Scientist: The target is a pentapeptide repeat-containing protein from Nostoc: MDAEELLDKYAAGERNFHSENLSEENLKGADLCEIDLYGANSAGVDLSGANLTQAKLNSTNLTKAFLTDTKLSSISASSAIFAWTDLNGADLSWSTLNSANLNHANLEQANLIGVDLSSAKLFMQT

The starting design is an 84-residue minibinder: DSKRPLPIKVTIDDEVIIEARPGKGGKVEIYVPDFDEVYVVSSDEEAEEAVNKAVDLYEDLSEEEKENVKKIMIAAAKSLLAYQ

The two are predicted to dock like this:
């Protein structure tokens, strides 16, 4: 699914994008609040400046994604993969990232208030 | 405020190794359970220094592991300082 198709379906009211392949798509600045990306492949996606408030990102692959200045408040992201992700300036406030992989993630200037990082993986899984 | 920030904890093998939590007077506490150490910080610079010291107590962690934990806990401590 490319970015144009995703945005068209989202504008039509679709929220369920389970297991979709969005790898390397350009979604910079998009309004995607409450989107459900459970199990999606979003590796290398550009979501910089996007609004993902209250999104469901559980088990989503975001390896090497660009998430700079992204609104990620109140998300559910248990077991999500944020390895090598650029989260500089991202708002992750009140989010659930338990068991998430944050190895090599750039969290400079990120807002982590109220975040749940229990059992987060800070190392490569073998 | 309607939400009180929870402590932000990093765990390894289901054990908390370091915790950032609200302290008194707008300060932040960096707690290291295994060493019963508490660092009280009131600025971003103090938070960076305290987290670096706290994580470095864990000699069994690799340099990559320490770097990842430090990055997360520094961001957590700064978030708590800015919230207060």
């Amino acid at each position: 699914m490319d970015a144009e198709e995703l945005l068209d379906k989202y504008a039509a009211g679709e929220r369920n994008f389970h297991s979709e392949n969005l790898s390397e798509e350009n979604l910079k600045g998009a309004d995607l609040c409450e989107i459900d990306l459970y199990g999606a492949n979003s590796a290398g996606v550009d979501l910089s400046g996007a609004n993902l408030t209250q999104a469901k990102l559980n088990s989503t692959n975001l390896t090497k994604a660009f998430l700079t200045d992204t609104k990620l408040s109140s998300i559910s992201a248990s077991s999500a993969i944020f390895a090598w992700t650029d989260l500089n300036g991202a708002d992750l406030s009140w989010s659930t990232l338990n068991s998430a992989n944050l190895n090599h993630a750039n969290l400079e200037q990120a807002n982590l208030i109220g975040v749940d990082l229990s059992s987060a993986k800070l190392f490569m899984q073998t | 405020d309607s939400k009180r920030p929870l402590p932000i904890k990093v765990t390894i093998d289901d054990e908390v190794i370091i915790e950032a939590r609200p302290g008194k007077g707008g300060k932040v506490e960096i707690y290291v359970p295994d060493f019963d150490e508490v660092y009280v910080v009131s600025s971003d610079e103090e938070a960076e220094e305290a987290v670096n010291k706290a994580v470095d107590l864990y000699e069994d962690l690799s340099e990559e592991e320490k770097e990842n934990v430090k990055k997360i806990m520094i961001a957590a401590a700064k978030s708590l300082l800015a919230y207060q």

How does it sit on the target?

Colleague: Every structure here is computed, and each gain, loss or tie is likewise an estimate rather than a measurement. The binder lays its second helix along the target's loops. Binder E64 and N68 hydrogen-bond around target H104, while V69, I72 and A75 meet a patch of target leucines. Further along, binder S79 bonds to the target backbone, and L80 and Y83 rest against target I113. The binder's first strand reaches target L112, S119, L122 and F123, and the loop before it touches target W94 and I113.

Scientist: That is our reference, then, until a variant beats it. What does A76V do in the first round?

Colleague: It leaves predicted binding about the same, so A76 stays. On the second helix, alanine only grazes target L112. The larger valine makes fuller contact with it, to no evident benefit.

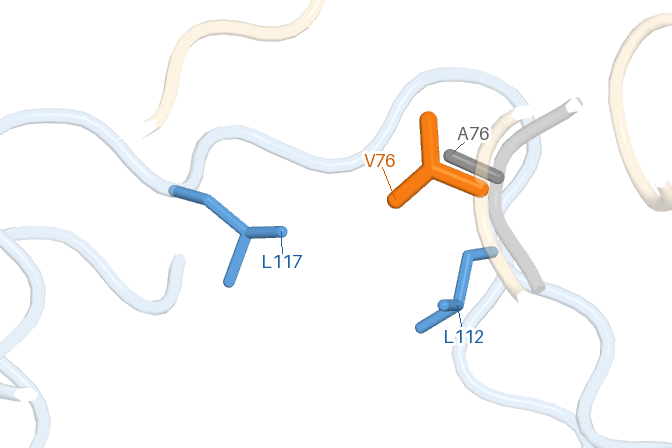
A76V beside target L112 and L117, with the old side chain gray, the new one orange and target residues blue. In every panel, a dashed line is a polar contact in that particular model; the discussion ignores those that don't recur across predictions.

Scientist: What about V10L together with L57R?

Colleague: The pair comes out ahead in the prediction and becomes the reference. On the first strand, leucine meets target L122 as valine does, but with a longer hydrophobic side chain. Position 57, on the first helix, has no stable target contact as either leucine or arginine. A better fit at position 10 is plausible, but neither swap can be credited alone.

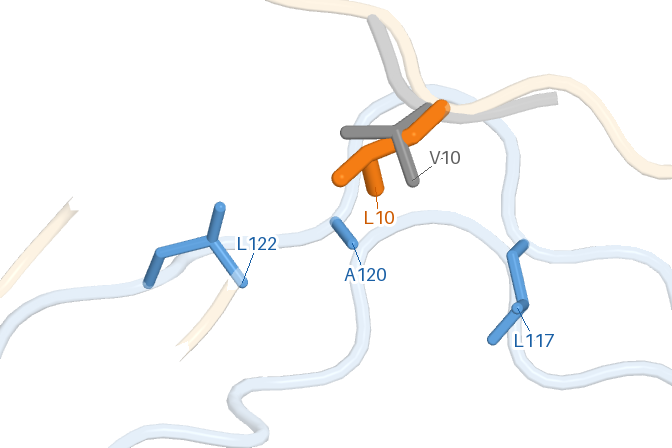
V10L with target L117, A120 and L122.

Scientist: How does S79N fare?

Colleague: It is predicted to diminish binding sharply, and serine stays. S79 hydrogen-bonds to the backbone of target A110 and L112 while nestling against L112 and I113. With asparagine, the binder cannot be placed reliably. Both side chains are polar, so my inference is that this close approach to the backbone suits a short hydroxyl and leaves little room for an amide.

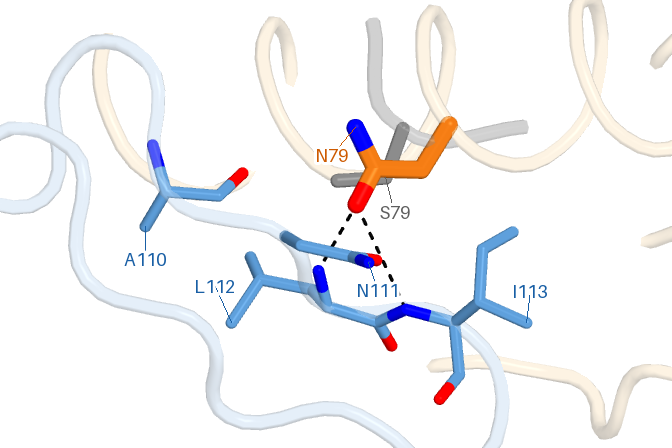
S79N with target A110, N111, L112 and I113.

Scientist: And E67I, on the same helix?

Colleague: The prediction is essentially unchanged, and so is the reference. Neither glutamate nor isoleucine keeps contact with the target here, so the added hydrophobic surface seems to have nothing to bury itself against.

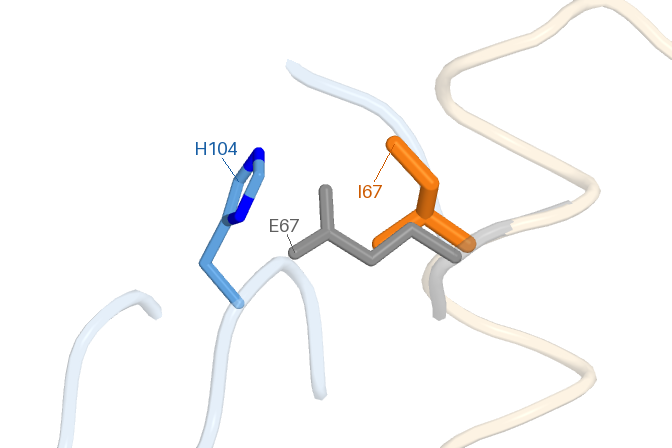
E67I with target H104.

Scientist: Back at position 76, what happens with A76H?

Colleague: It falls far behind in the prediction and is dropped. Alanine just brushes target L112, whereas the histidine variant has no dependable bound arrangement. Since valine is tolerated, the space may accept a modest hydrophobic group but not a larger, more polar ring.

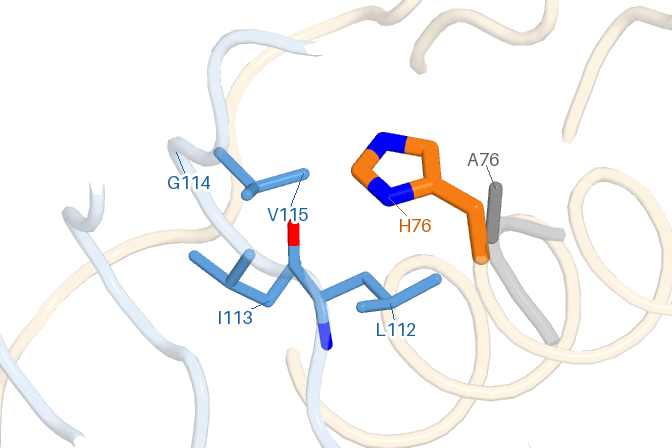
A76H laid onto the earlier design's pose, with target L112, I113, G114 and V115.

Scientist: The next round combines I72M and A75S. What comes of it?

Colleague: Predicted binding drops steeply, and neither swap is kept. In the reference, these helix residues lie against target leucines, I72 on L102 and A75 on L107. The variant's placement is too uncertain to read contacts from. Methionine is more flexible than isoleucine, and serine brings a hydroxyl to a hydrophobic spot, so either or both could be responsible.

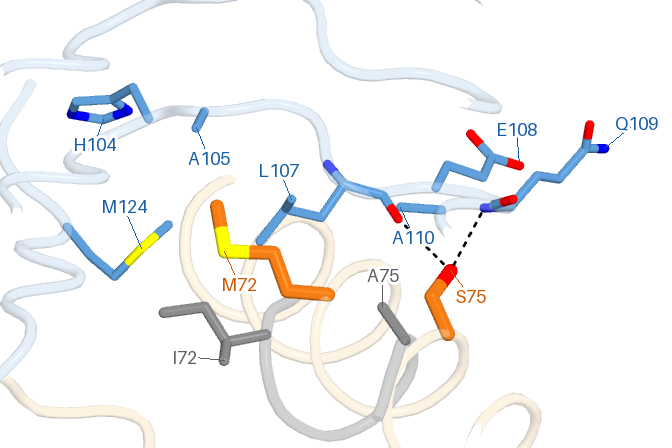
I72M and A75S with target residues including H104, L107, A110 and M124.

Scientist: What about K3L with N68K?

Colleague: That variant comes out far behind in the prediction, so the reference holds. Binder K3, in the early loop, rests on target W94. Binder N68 hydrogen-bonds to target N103 and the backbone of H104 and L122. No trustworthy pose emerges after the swaps. Lysine cannot copy the way a compact amide both donates and accepts hydrogen bonds, which may explain the loss, though K3L could contribute.

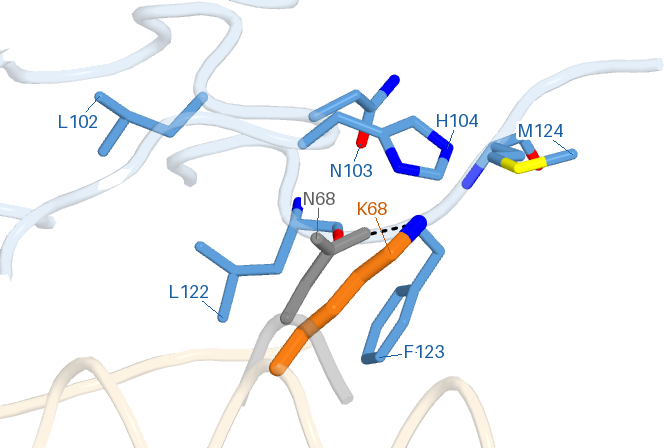
N68K with target residues including N103, H104 and L122.

Scientist: What does P22E do?

Colleague: It makes no appreciable predicted difference and is not adopted. The position is on the binder's second strand, where neither proline nor glutamate steadily engages the target.

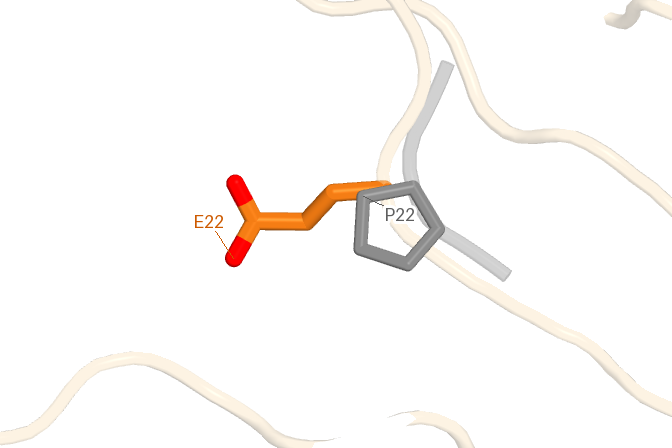
P22E, with no target residue close enough to be drawn.

Scientist: And N68L paired with L80D?

Colleague: Together they are predicted to diminish binding greatly, and both are discarded. Leucine cannot make the side-chain hydrogen bonds that N68 offers target N103, H104 and L122. Aspartate puts a charge where L80 covers the hydrophobic target I113. Either mismatch could explain why this variant has no reliable pose.

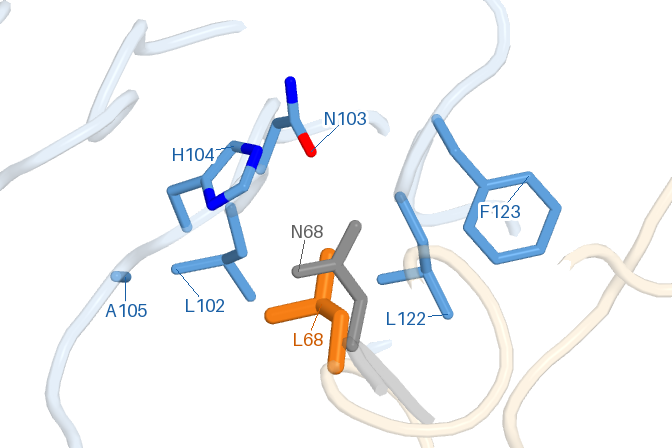
N68L with target residues including N103, H104, L122 and F123.

Scientist: How about L80I on its own?

Colleague: It comes out about level in the prediction, so leucine remains. Isoleucine touches target I113 more lightly than leucine does. Snug packing at this point on the helix seems dispensable, at least while the side chain stays hydrophobic.

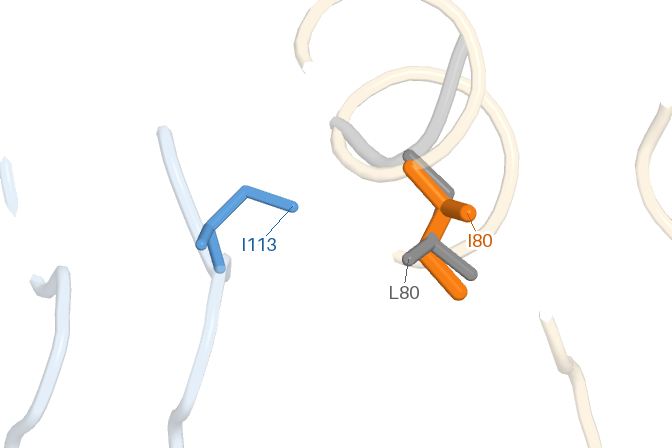
L80I beside target I113.

Scientist: What follows from K9R and A75V together?

Colleague: Predicted binding hardly moves, and neither is carried forward. On the strand, arginine skims target L117 and S118 just as lysine does. On the helix, valine keeps alanine's contact with target L107 and also reaches A110 and L112, while binder E64 picks up target F123. The broader contact brings the pair no net advantage.

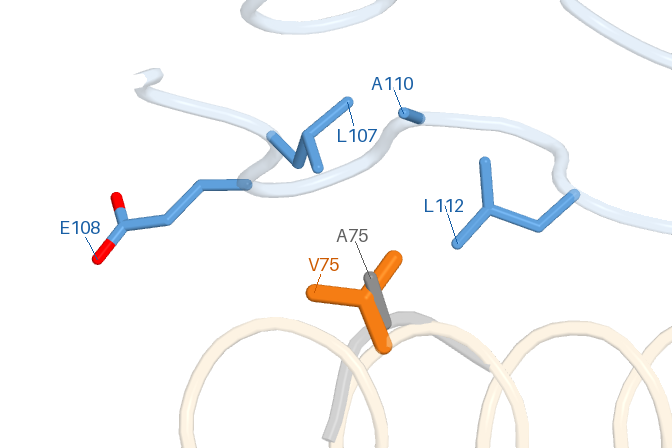
A75V with target L107, E108, A110 and L112.

Scientist: And R4K, in the early loop?

Colleague: The prediction is roughly a tie, and R4 stays. The swap preserves the positive charge, and both side chains make only glancing contact with target W94, so the interface sees little difference.

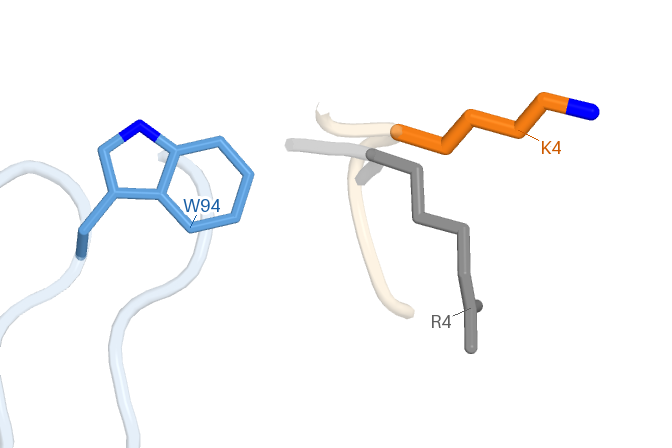
R4K beside target W94.

Scientist: What does T11D do on the first strand?

Colleague: It is predicted to boost binding greatly, and this design becomes the reference. Aspartate keeps threonine's hydrogen bond to the backbone of target S119, and the neighbouring binder L10 now settles against target L117. A carboxylate is a good acceptor for a backbone NH, so it may anchor the strand more favorably. That is an inference, as the contact changes are modest for so large an effect.

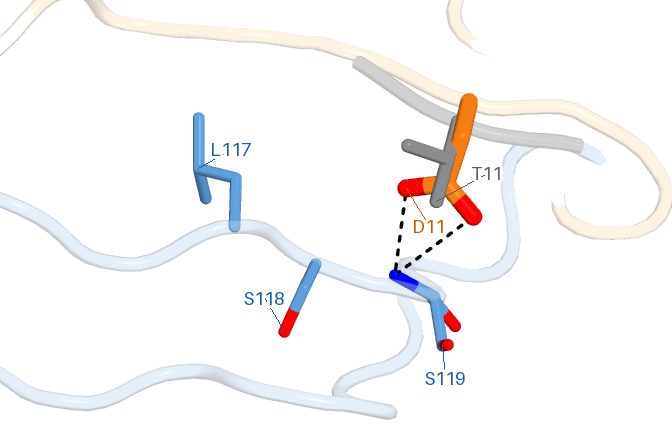
T11D with target L117, S118 and S119.

Scientist: How do E64F and I72V fare together?

Colleague: They come out behind in the prediction and are left out. Phenylalanine lies against target N103 and H104 but cannot hydrogen-bond to them as glutamate does. The shorter valine meets target L122, where isoleucine reaches L102 and L107. Both polar bonding and hydrophobic packing change, and this round cannot separate their costs.

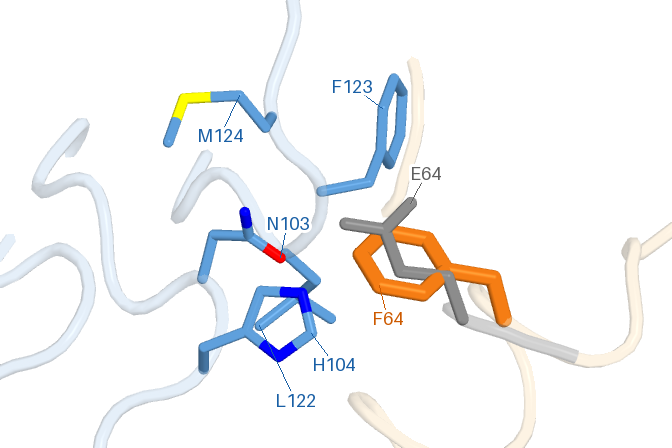
E64F with target residues including N103, H104 and F123.

Scientist: What about A75V alone, on the present reference?

Colleague: Its predicted effect is about neutral, so alanine is retained. Valine trades target L107 for A110 and L112. Back along the helix, binder N68 gains contact with target F123 but loses its hydrogen bond to N103, and binder E64 lets go of target H104. The gains and losses may roughly cancel.

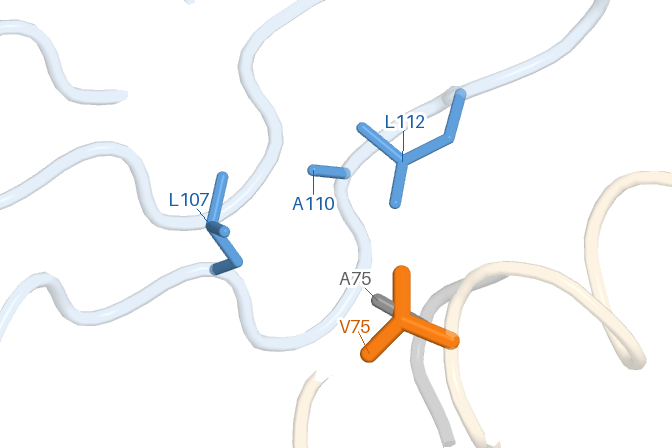
A75V with target L107, A110 and L112.

Scientist: K3E reverses a charge. What happens?

Colleague: Binding is expected to stay much the same, and the reference stands. Lysine leans on target W94, while glutamate has no lasting target contact. That suggests the lysine's contact contributes little.

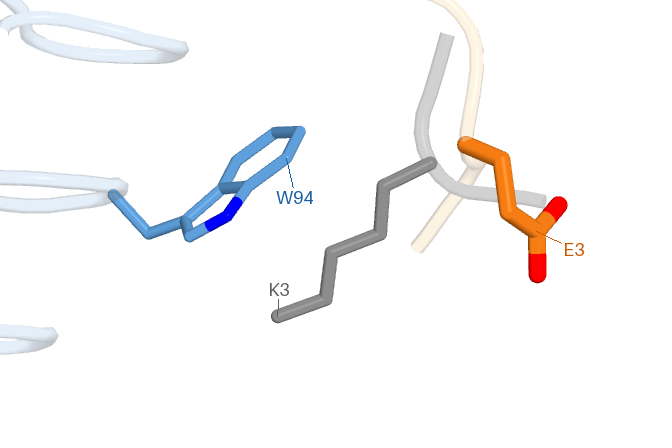
K3E with target W94.

Scientist: And L10F?

Colleague: That swap is predicted to diminish binding, so leucine stays. L10 sits against target L117 in the reference, whereas phenylalanine meets L122. Valine and leucine also touch target L122 in earlier designs, so that contact is unlikely to be harmful in itself. Losing L117 or accommodating a rigid ring is the likelier cost.

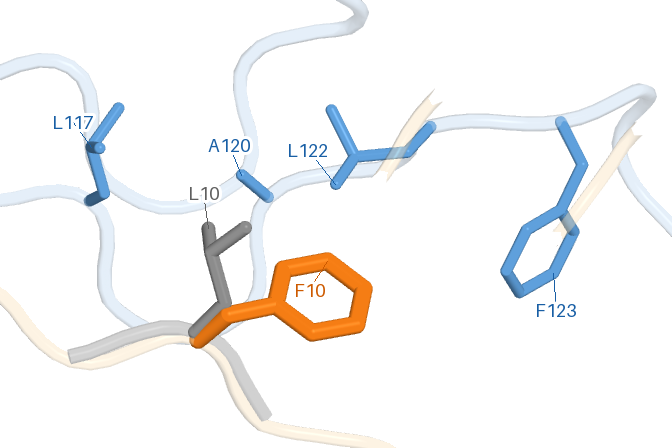
L10F with target L117, A120, L122 and F123.

Scientist: What comes of L6P?

Colleague: It comes out ahead in the prediction and joins the reference. Leucine has no consistent target contact, but proline tucks against target W94 and G114. Binder D11 also gains contact with target S118, while binder K3 leaves W94. Proline rings often sit well against aromatic side chains, and the restricted backbone may also steady this loop.

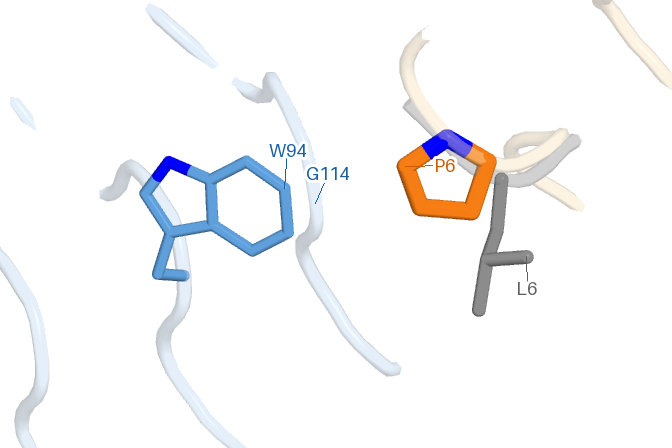
L6P beside target W94 and G114.

Scientist: What about E64L?

Colleague: Predicted binding falls a long way, and glutamate stays. Leucine touches target H104 but gives up the hydrogen bonds to N103 and H104. The strand changes too: binder L10 loses target L117, and binder D11 loses target S118 and bonds to S119 through its own backbone instead of its side chain. Binder I12 and I72 gain contact with target L122, without making up the difference. I infer that E64's polar contacts help position the whole binder.

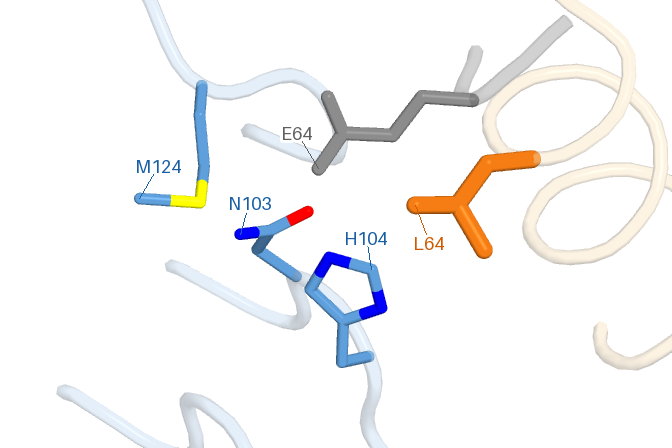
E64L with target N103, H104 and M124.

Scientist: Which design is best overall?

Colleague: The one carrying L6P, V10L, T11D and L57R. It comes out far ahead of the start in the prediction, with a confidently modelled interface. Its sequence is: DSKRPPPIKLDIDDEVIIEARPGKGGKVEIYVPDFDEVYVVSSDEEAEEAVNKAVDRYEDLSEEEKENVKKIMIAAAKSLLAYQ

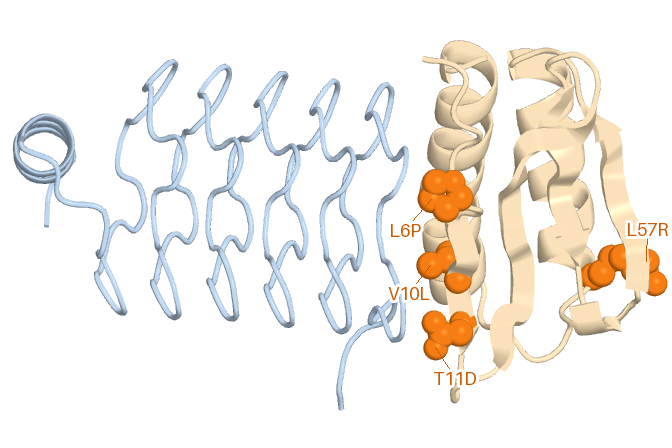
The whole final complex, with the target pale blue, the binder pale orange and the side chains that differ from the start as orange spheres.

Scientist: So what does this target want from a binder?

Colleague: The predictions favor well-placed polar anchors around a closely fitted hydrophobic patch. The anchors are binder D11 at the backbone of target S119, E64 at target N103 and H104, and the small S79 at the backbone of target A110 and L112. Binder N68 probably belongs with them, although it is only ever swapped alongside another residue.

For packing, they favor proline at binder position 6 against target W94, leucine at 10 against target L117, and isoleucine at 72 against target L102 and L107, with the evidence for 72 coming from paired swaps. Alanine or valine suits binder positions 75 and 76, and leucine or isoleucine suits 80, beside target I113. The swaps tried alone at binder positions 3, 4, 22 and 67 make little predicted difference.

The predictions argue against replacing the binder's hydrogen-bonding anchors with hydrophobic side chains, enlarging S79 to asparagine, or putting a bulky ring at position 10 or 76.